Scientist: The target is a DUF3006 domain-containing protein from Clostridiaceae, possibly just one domain of it: MKVLIDRFEGDYAVCERENREIINIEKYKIPKEAKEGDVLIIENDRIIIDKEETEKRKKEIEALTDDIWE

The starting design is a 91-residue minibinder: GENNYSSSEYRLYLVADEENGLFSLILEENGEIRPATVSREFLESEGSEDIREVVRKAIEAKRQGYEDSYYRIPARMKIPLLKLVKEAKAQ

Predicted structure:
């Protein structure tokens, strides 16, 4: 299962699934380096950063924003 | 490599300007702010229902009484919103 980190609130990350379901995950269960906008892969007993998808999203945002500012 | 994990600490906001029918799109990245302007009419007419929900929420945030009420764009909406704004700028 993949989720997108929307924000951190207190001791947990507020994440969203592709179907827009909100999933709150306690911070200690996710990699310490995880940040807002990162994609997580949730397996049965493990939560890791999907580095490929996270970097893909970041590069797309950079490309979309390189020439729209005033 | 695994050590090239770039920071994703940036946030995107909309600030409604109802009088002029505009939004300020604000990027905050590493303490720096970059603004852009986009038409409310364009977002509503060309945007998806999710975009229109974002527009509605940004207007509601402004009406709550904050002069520069910023509506933080949910992570899932950053790319769709930016694509639409880029389309608006290309015209």
């Amino acid at each position: 299962m993949k989720v997108l980190i929307d924000r951190f609130e207190g001791d947990y990350a507020v994440c969203e699934r592709e179907n827009r379901e909100i999933i709150n995950i306690e911070k200690y269960k996710i990699p310490k380096e995880a940040k807002e906008g990162d994609v997580l892969i949730i397996e049965n007993d493990r939560i890791i950063i999907d580095k490929e998808e996270t970097e893909k999203r970041k590069k797309e945002i950079e490309a979309l924003t390189d020439d729209i500012w005033e | 490599g695994e050590n090239n994990y770039s920071s994703s600490e940036y946030r995107l906001y909309l600030v409604a300007d109802e009088e002029n029918g505009l939004f300020s799109l604000i990027l905050e990245e590493n303490g720096e702010i970059r603004p852009a302007t986009v038409s409310r009419e364009f977002l509503e007419s060309e945007g998806s229902e999710d975009i229109r929900e974002v527009v509605r929420k940004a207007i509601e945030a402004k009406r709550q009484g904050y002069e520069d009420s910023y509506y933080r764009i949910p992570a899932r909406m950053k790319i769709p919103l930016l694509k639409l704004v880029k389309e608006a700028k290309a015209q």

What does the site look like?

Colleague: All structures and binding outcomes here are computed, not measured. The binder's third helix lays Ile79 and Leu82 against a helical stretch of the target that includes Ile61 and Leu64, while binder strand residues Leu25, Leu27 and Ala36 gather around target Trp69. Salt bridges join binder Arg11, Asp50, Arg72 and Arg76 to target Glu36, Arg20, Asp6 and Glu16, respectively. Each new design is built on, and compared with, the best so far, the incumbent.

Scientist: Should L27K with P74G be considered a gain-of-binding variant?

Colleague: No, it loses a great deal of predicted binding. Beforehand, binder Leu27 rests on target Trp69 and loop residue Pro74 grazes target Asp6. The variant cannot be placed reliably, so its contacts are unknown. A charge in a hydrophobic patch or a looser loop could be responsible.

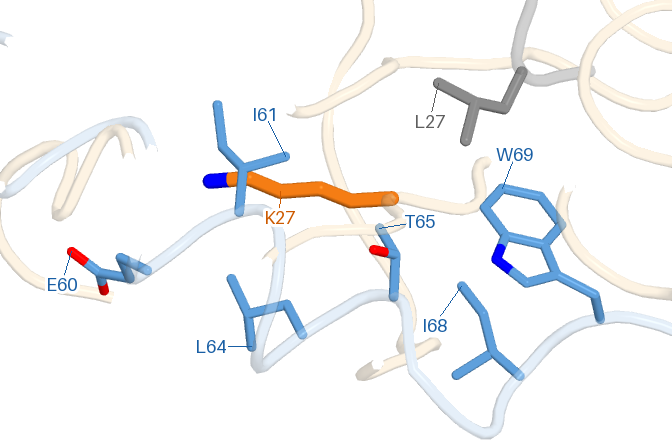
L27K is overlaid on the earlier pose, with the old side chain gray, the new one orange, and target Glu60, Ile61, Leu64, Thr65, Ile68 and Trp69 blue. Dashes in these pictures mark polar contacts in a single prediction; the description keeps to bonds found in a majority of the models.

Scientist: What happens to binding if we go with Y10M?

Colleague: It is predicted to improve, and this design becomes the incumbent. Both side chains at this loop position lie against target Ile61, where flexible methionine may fit more easily than a ring. Elsewhere, binder Leu27 picks up target Thr65, and binder Ser8 loses its hydrogen bond to target Asp38.

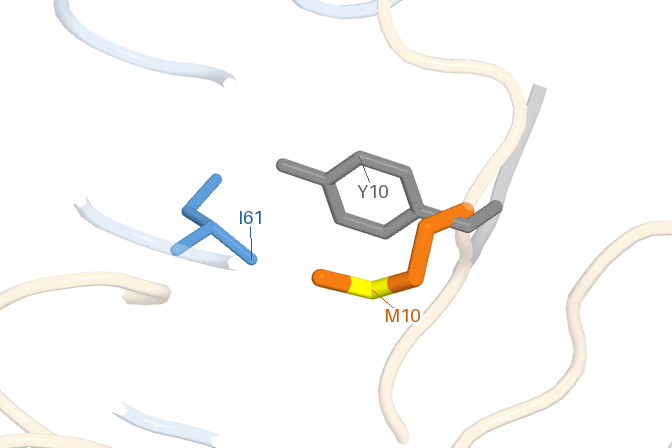
Y10M is shown beside target Ile61.

Scientist: Is the variant with L12T and I79M a stronger binder than the incumbent?

Colleague: No, it is predicted to be far weaker. In the binder's first strand, Leu12 brushes target Trp69, whereas threonine makes no lasting contact. In the third helix, Met79 keeps target Glu60 and Ile61 but trades Arg57 for Leu64. Binder Leu82 loses that leucine, and binder Ala75 loses its backbone hydrogen bond to target Arg57. The helix may sit less well, though neither substitution can be blamed alone.

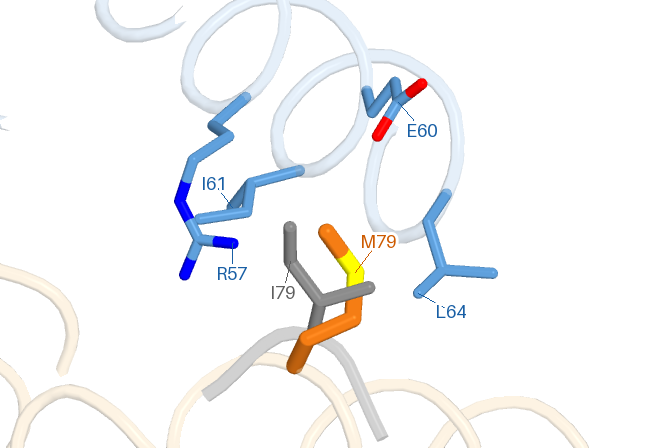
I79M is shown with target Arg57, Glu60, Ile61 and Leu64.

Scientist: What happens to binding in the S7E variant?

Colleague: It is expected to stay put. Binder loop residue Ser7 touches target Lys35, while glutamate finds no steady partner, so that contact seems dispensable.

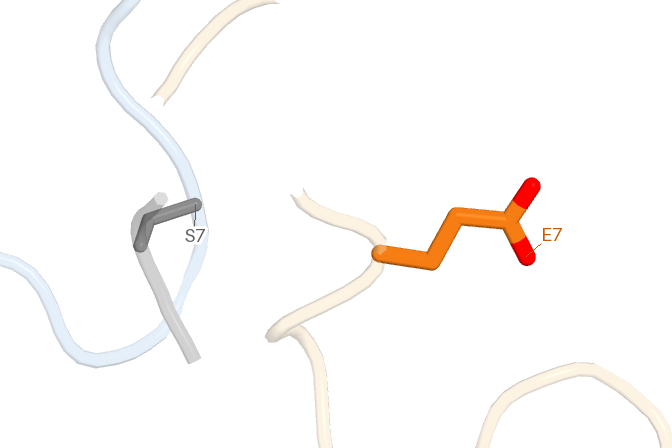
S7E is shown with the old binder overlaid on the new pose and no target residue near enough to draw.

Scientist: Does S69G count as a gain of binding?

Colleague: No, the prediction is neutral. Neither serine nor glycine in this binder loop holds a contact with the target.

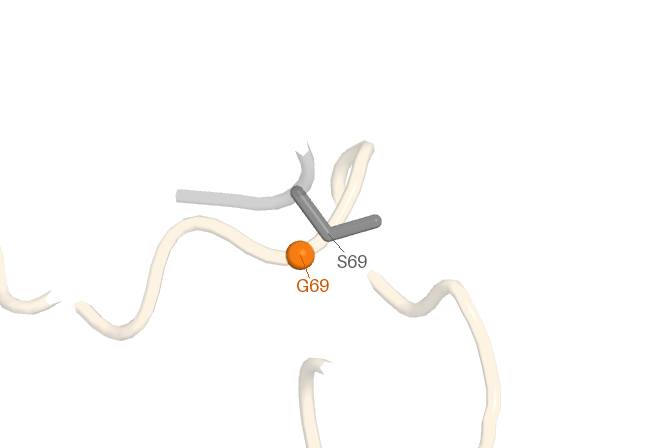
S69G is shown with no target residue in range.

Scientist: What if we go with M10L and P35V?

Colleague: Predicted binding is roughly unchanged. Leucine takes over methionine's contact with target Ile61. Binder loop position 35 keeps its hydrogen bond to target Glu70, which runs between backbones and so need not depend on proline.

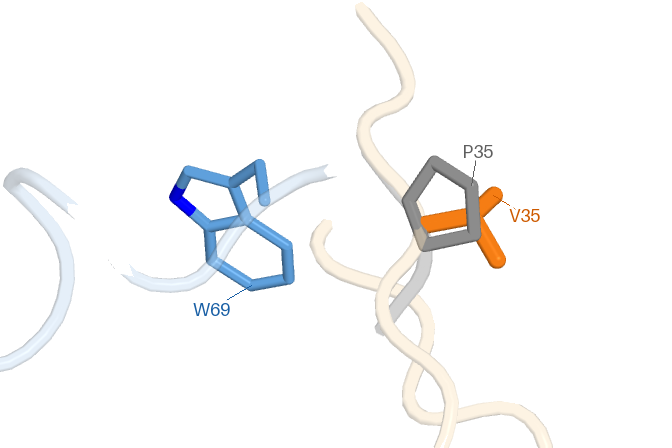
P35V is shown beside target Trp69.

Scientist: Does pairing E9S with P35V make a stronger binder than the incumbent?

Colleague: No, an equivalent one, by prediction. Binder loop residue Glu9 has no steady partner, and serine only grazes target Glu36. Valine again preserves the backbone bond to target Glu70.

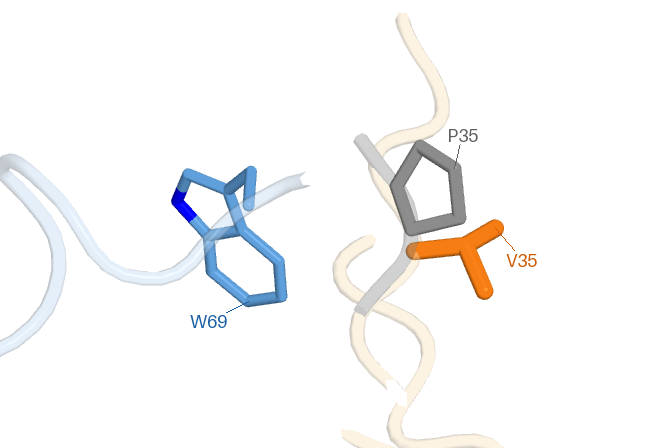
P35V in this design is shown with target Trp69.

Scientist: What happens to binding in the K78R variant?

Colleague: It is expected to hold level. Lysine and arginine on the binder's third helix both lean on target Ile61, plausibly through the hydrocarbon stretch each offers.

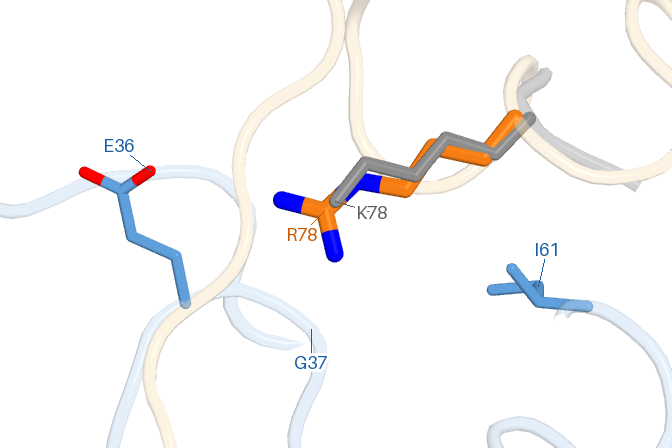
K78R is shown with target Glu36, Gly37 and Ile61.

Scientist: Should E9W with R72E be considered a gain-of-binding variant?

Colleague: No, it loses predicted binding. Binder position 9 has no stable contact before or after. Binder loop residue Arg72 forms a salt bridge with target Asp6, hydrogen-bonds to its backbone and lies against target Arg7 despite their like charges. Glutamate does none of this, and binder Arg11 also loses its bridge to target Glu36. New contacts from binder Ala75 and Arg76 to target Asp6 apparently fail to compensate. The charge reversal is the likelier cause, but it is not tested alone.

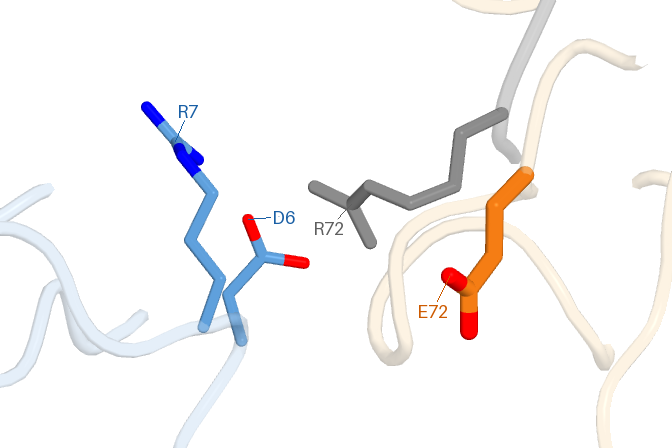
R72E is shown with target Asp6 and Arg7.

Scientist: What happens to binding if we go with S6Y?

Colleague: Nothing really, according to the prediction. Binder loop residue Ser6 skims target Glu55 and Lys58, and tyrosine, for all its bulk, only skims target Thr54 and Glu55.

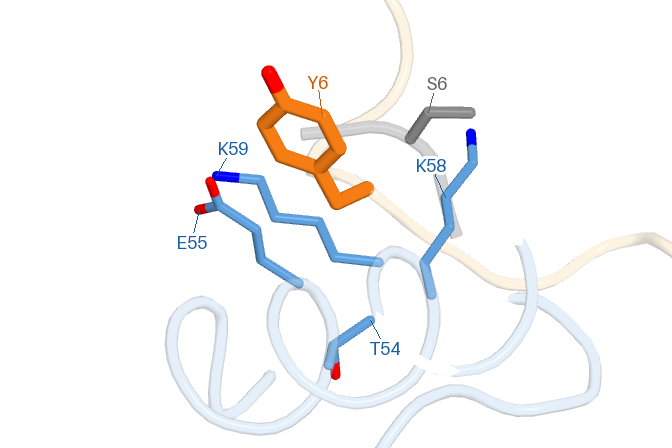
S6Y is shown with target Thr54, Glu55, Lys58 and Lys59.

Scientist: Is the S6N variant stronger than the incumbent?

Colleague: No, its computed binding is equivalent. Asparagine exchanges serine's faint contacts for another faint one, with target Lys35.

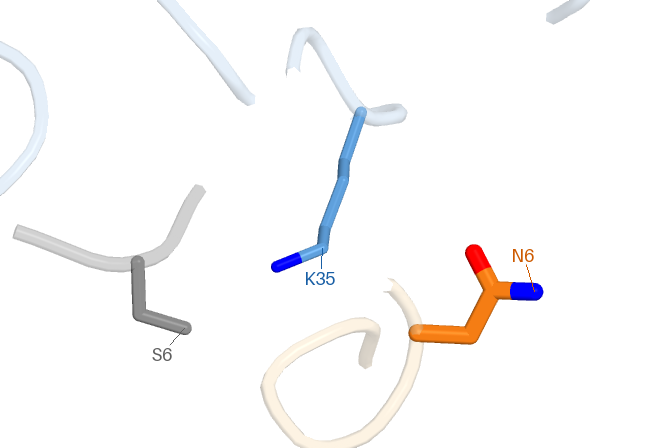
S6N is shown near target Lys35, with the old binder overlaid on the new pose.

Scientist: What happens to binding with E9D?

Colleague: It is predicted to stay put. Unlike glutamate, the shorter aspartate settles against target Lys35, but without forming a salt bridge. The incumbent still carries only Y10M.

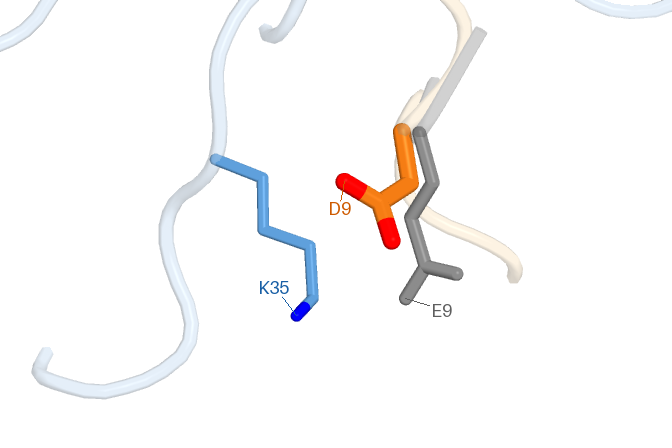
E9D is shown beside target Lys35.

Scientist: Is R34E with A75Q a gain-of-binding variant?

Colleague: Yes, it gains predicted binding, and both substitutions join the incumbent. Where binder loop residue Arg34 rests on target Trp69, glutamate makes a backbone hydrogen bond to it. On the third helix, Gln75 retains alanine's contact with target Leu4 and its backbone hydrogen bonds to target Asp6 and Arg57. It adds packing against target Asp6 and Gly37 and another hydrogen bond to Arg57, suggesting that a longer polar side chain suits this partly polar spot.

Binder Ser6 and Ser7 also gain hydrogen bonds to target Glu62 and Thr65, while binder Met10 leaves target Ile61 and binder Pro35 loses its bond to target Glu70. Neither substitution can take sole credit.

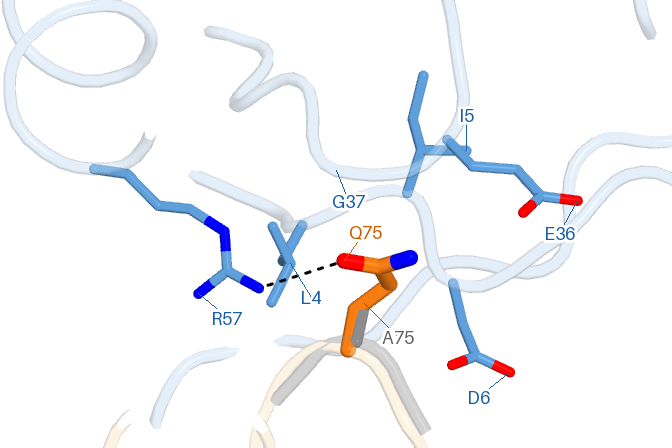
A75Q is shown with target Leu4, Ile5, Asp6, Glu36, Gly37 and Arg57.

Scientist: What happens if we now go with P35V alone?

Colleague: Predicted binding gets much weaker. Binder Pro35 only brushes target Trp69, and valine has no steady contact, which hardly explains so large a drop. Farther off, binder Ser6 and Ser7 lose their new hydrogen bonds. Perhaps proline's rigidity supports this incumbent's arrangement, whereas the earlier designs that tolerate valine have the backbone bond to target Glu70 to steady the loop.

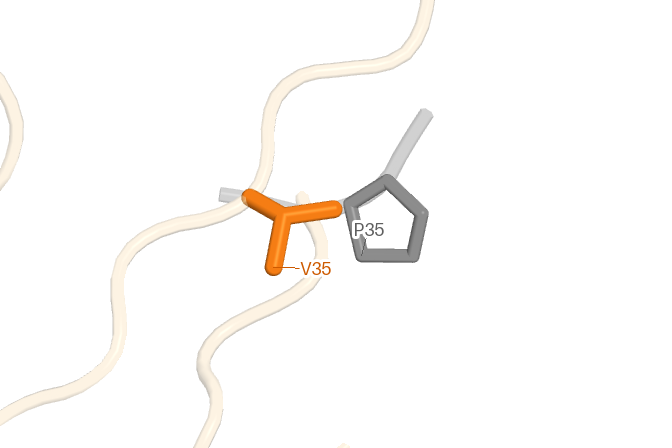
P35V is shown with the old binder overlaid on the new pose and no target residue in range.

Scientist: Is the variant with Y5S and I26V stronger than the incumbent?

Colleague: No, it is modelled as equivalent. Binder loop position 5 has no lasting contact either way, and shortening Ile26 in the second strand removes only a glancing touch on target Trp69.

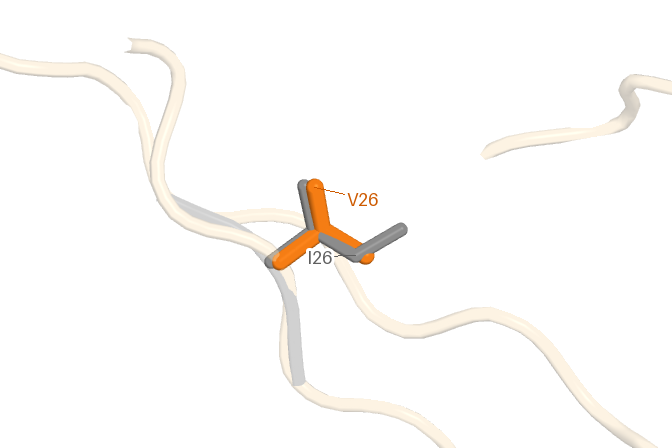
I26V is shown with no target residue close enough to draw.

Scientist: What happens to binding in the K83E variant?

Colleague: It is expected to stay about the same. On the binder's third helix, Lys83 forms a salt bridge with target Glu60, and glutamate puts a like charge there instead. Both lie against target Leu64, so that packing may matter more than the charge.

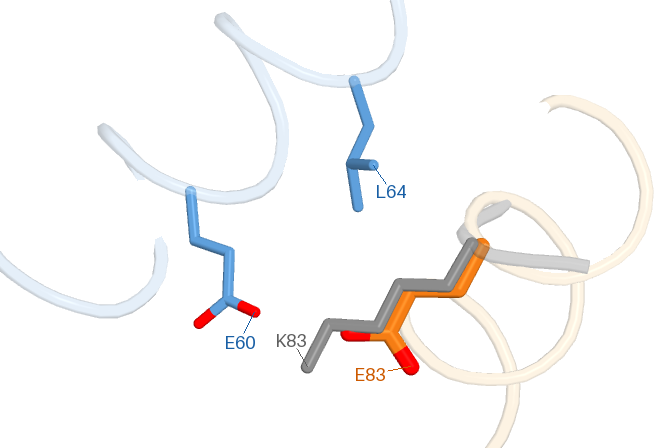
K83E is shown with target Glu60 and Leu64.

Scientist: Which design comes out best overall?

Colleague: The one carrying Y10M, R34E and A75Q. It is predicted to bind far better than the start, with a confidently modelled interface: GENNYSSSEMRLYLVADEENGLFSLILEENGEIEPATVSREFLESEGSEDIREVVRKAIEAKRQGYEDSYYRIPQRMKIPLLKLVKEAKAQ

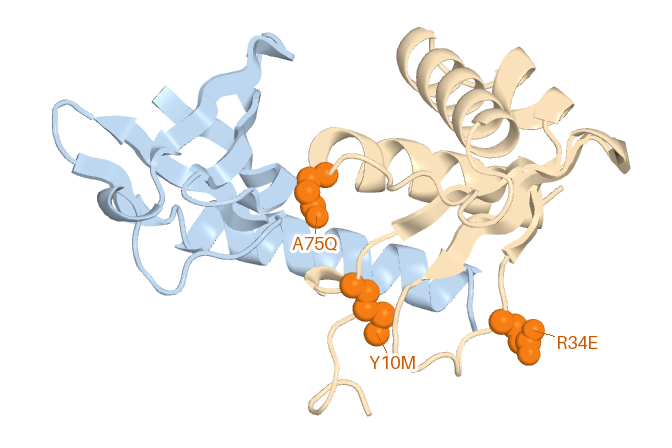
The whole final complex is shown with the target pale blue, the binder pale orange and the side chains that differ from the start as orange spheres.

Scientist: So what does this target want from a binder?

Colleague: The predictions favor hydrophobic cover for target Ile61, Leu64, Ile68 and Trp69, supplied by binder Ile79, Leu82 and Val85 on the helix and Leu25, Leu27 and Ala36 on the strands. Around that, they favor complementary charges, with binder Arg11, Arg72 and Arg76 facing target acids and binder Asp50 facing target Arg20, although the charge at binder position 83 seems negotiable. In the binder, they also prefer methionine to tyrosine at position 10, and Gln75 together with Glu34, with Pro35 retained.

They disfavor L27K with P74G, L12T with I79M, and E9W with R72E, pairs that each disturb hydrophobic packing or a salt bridge. They also disfavor P35V once Glu34 and Gln75 are present, so a substitution tolerated in one design can be costly in another.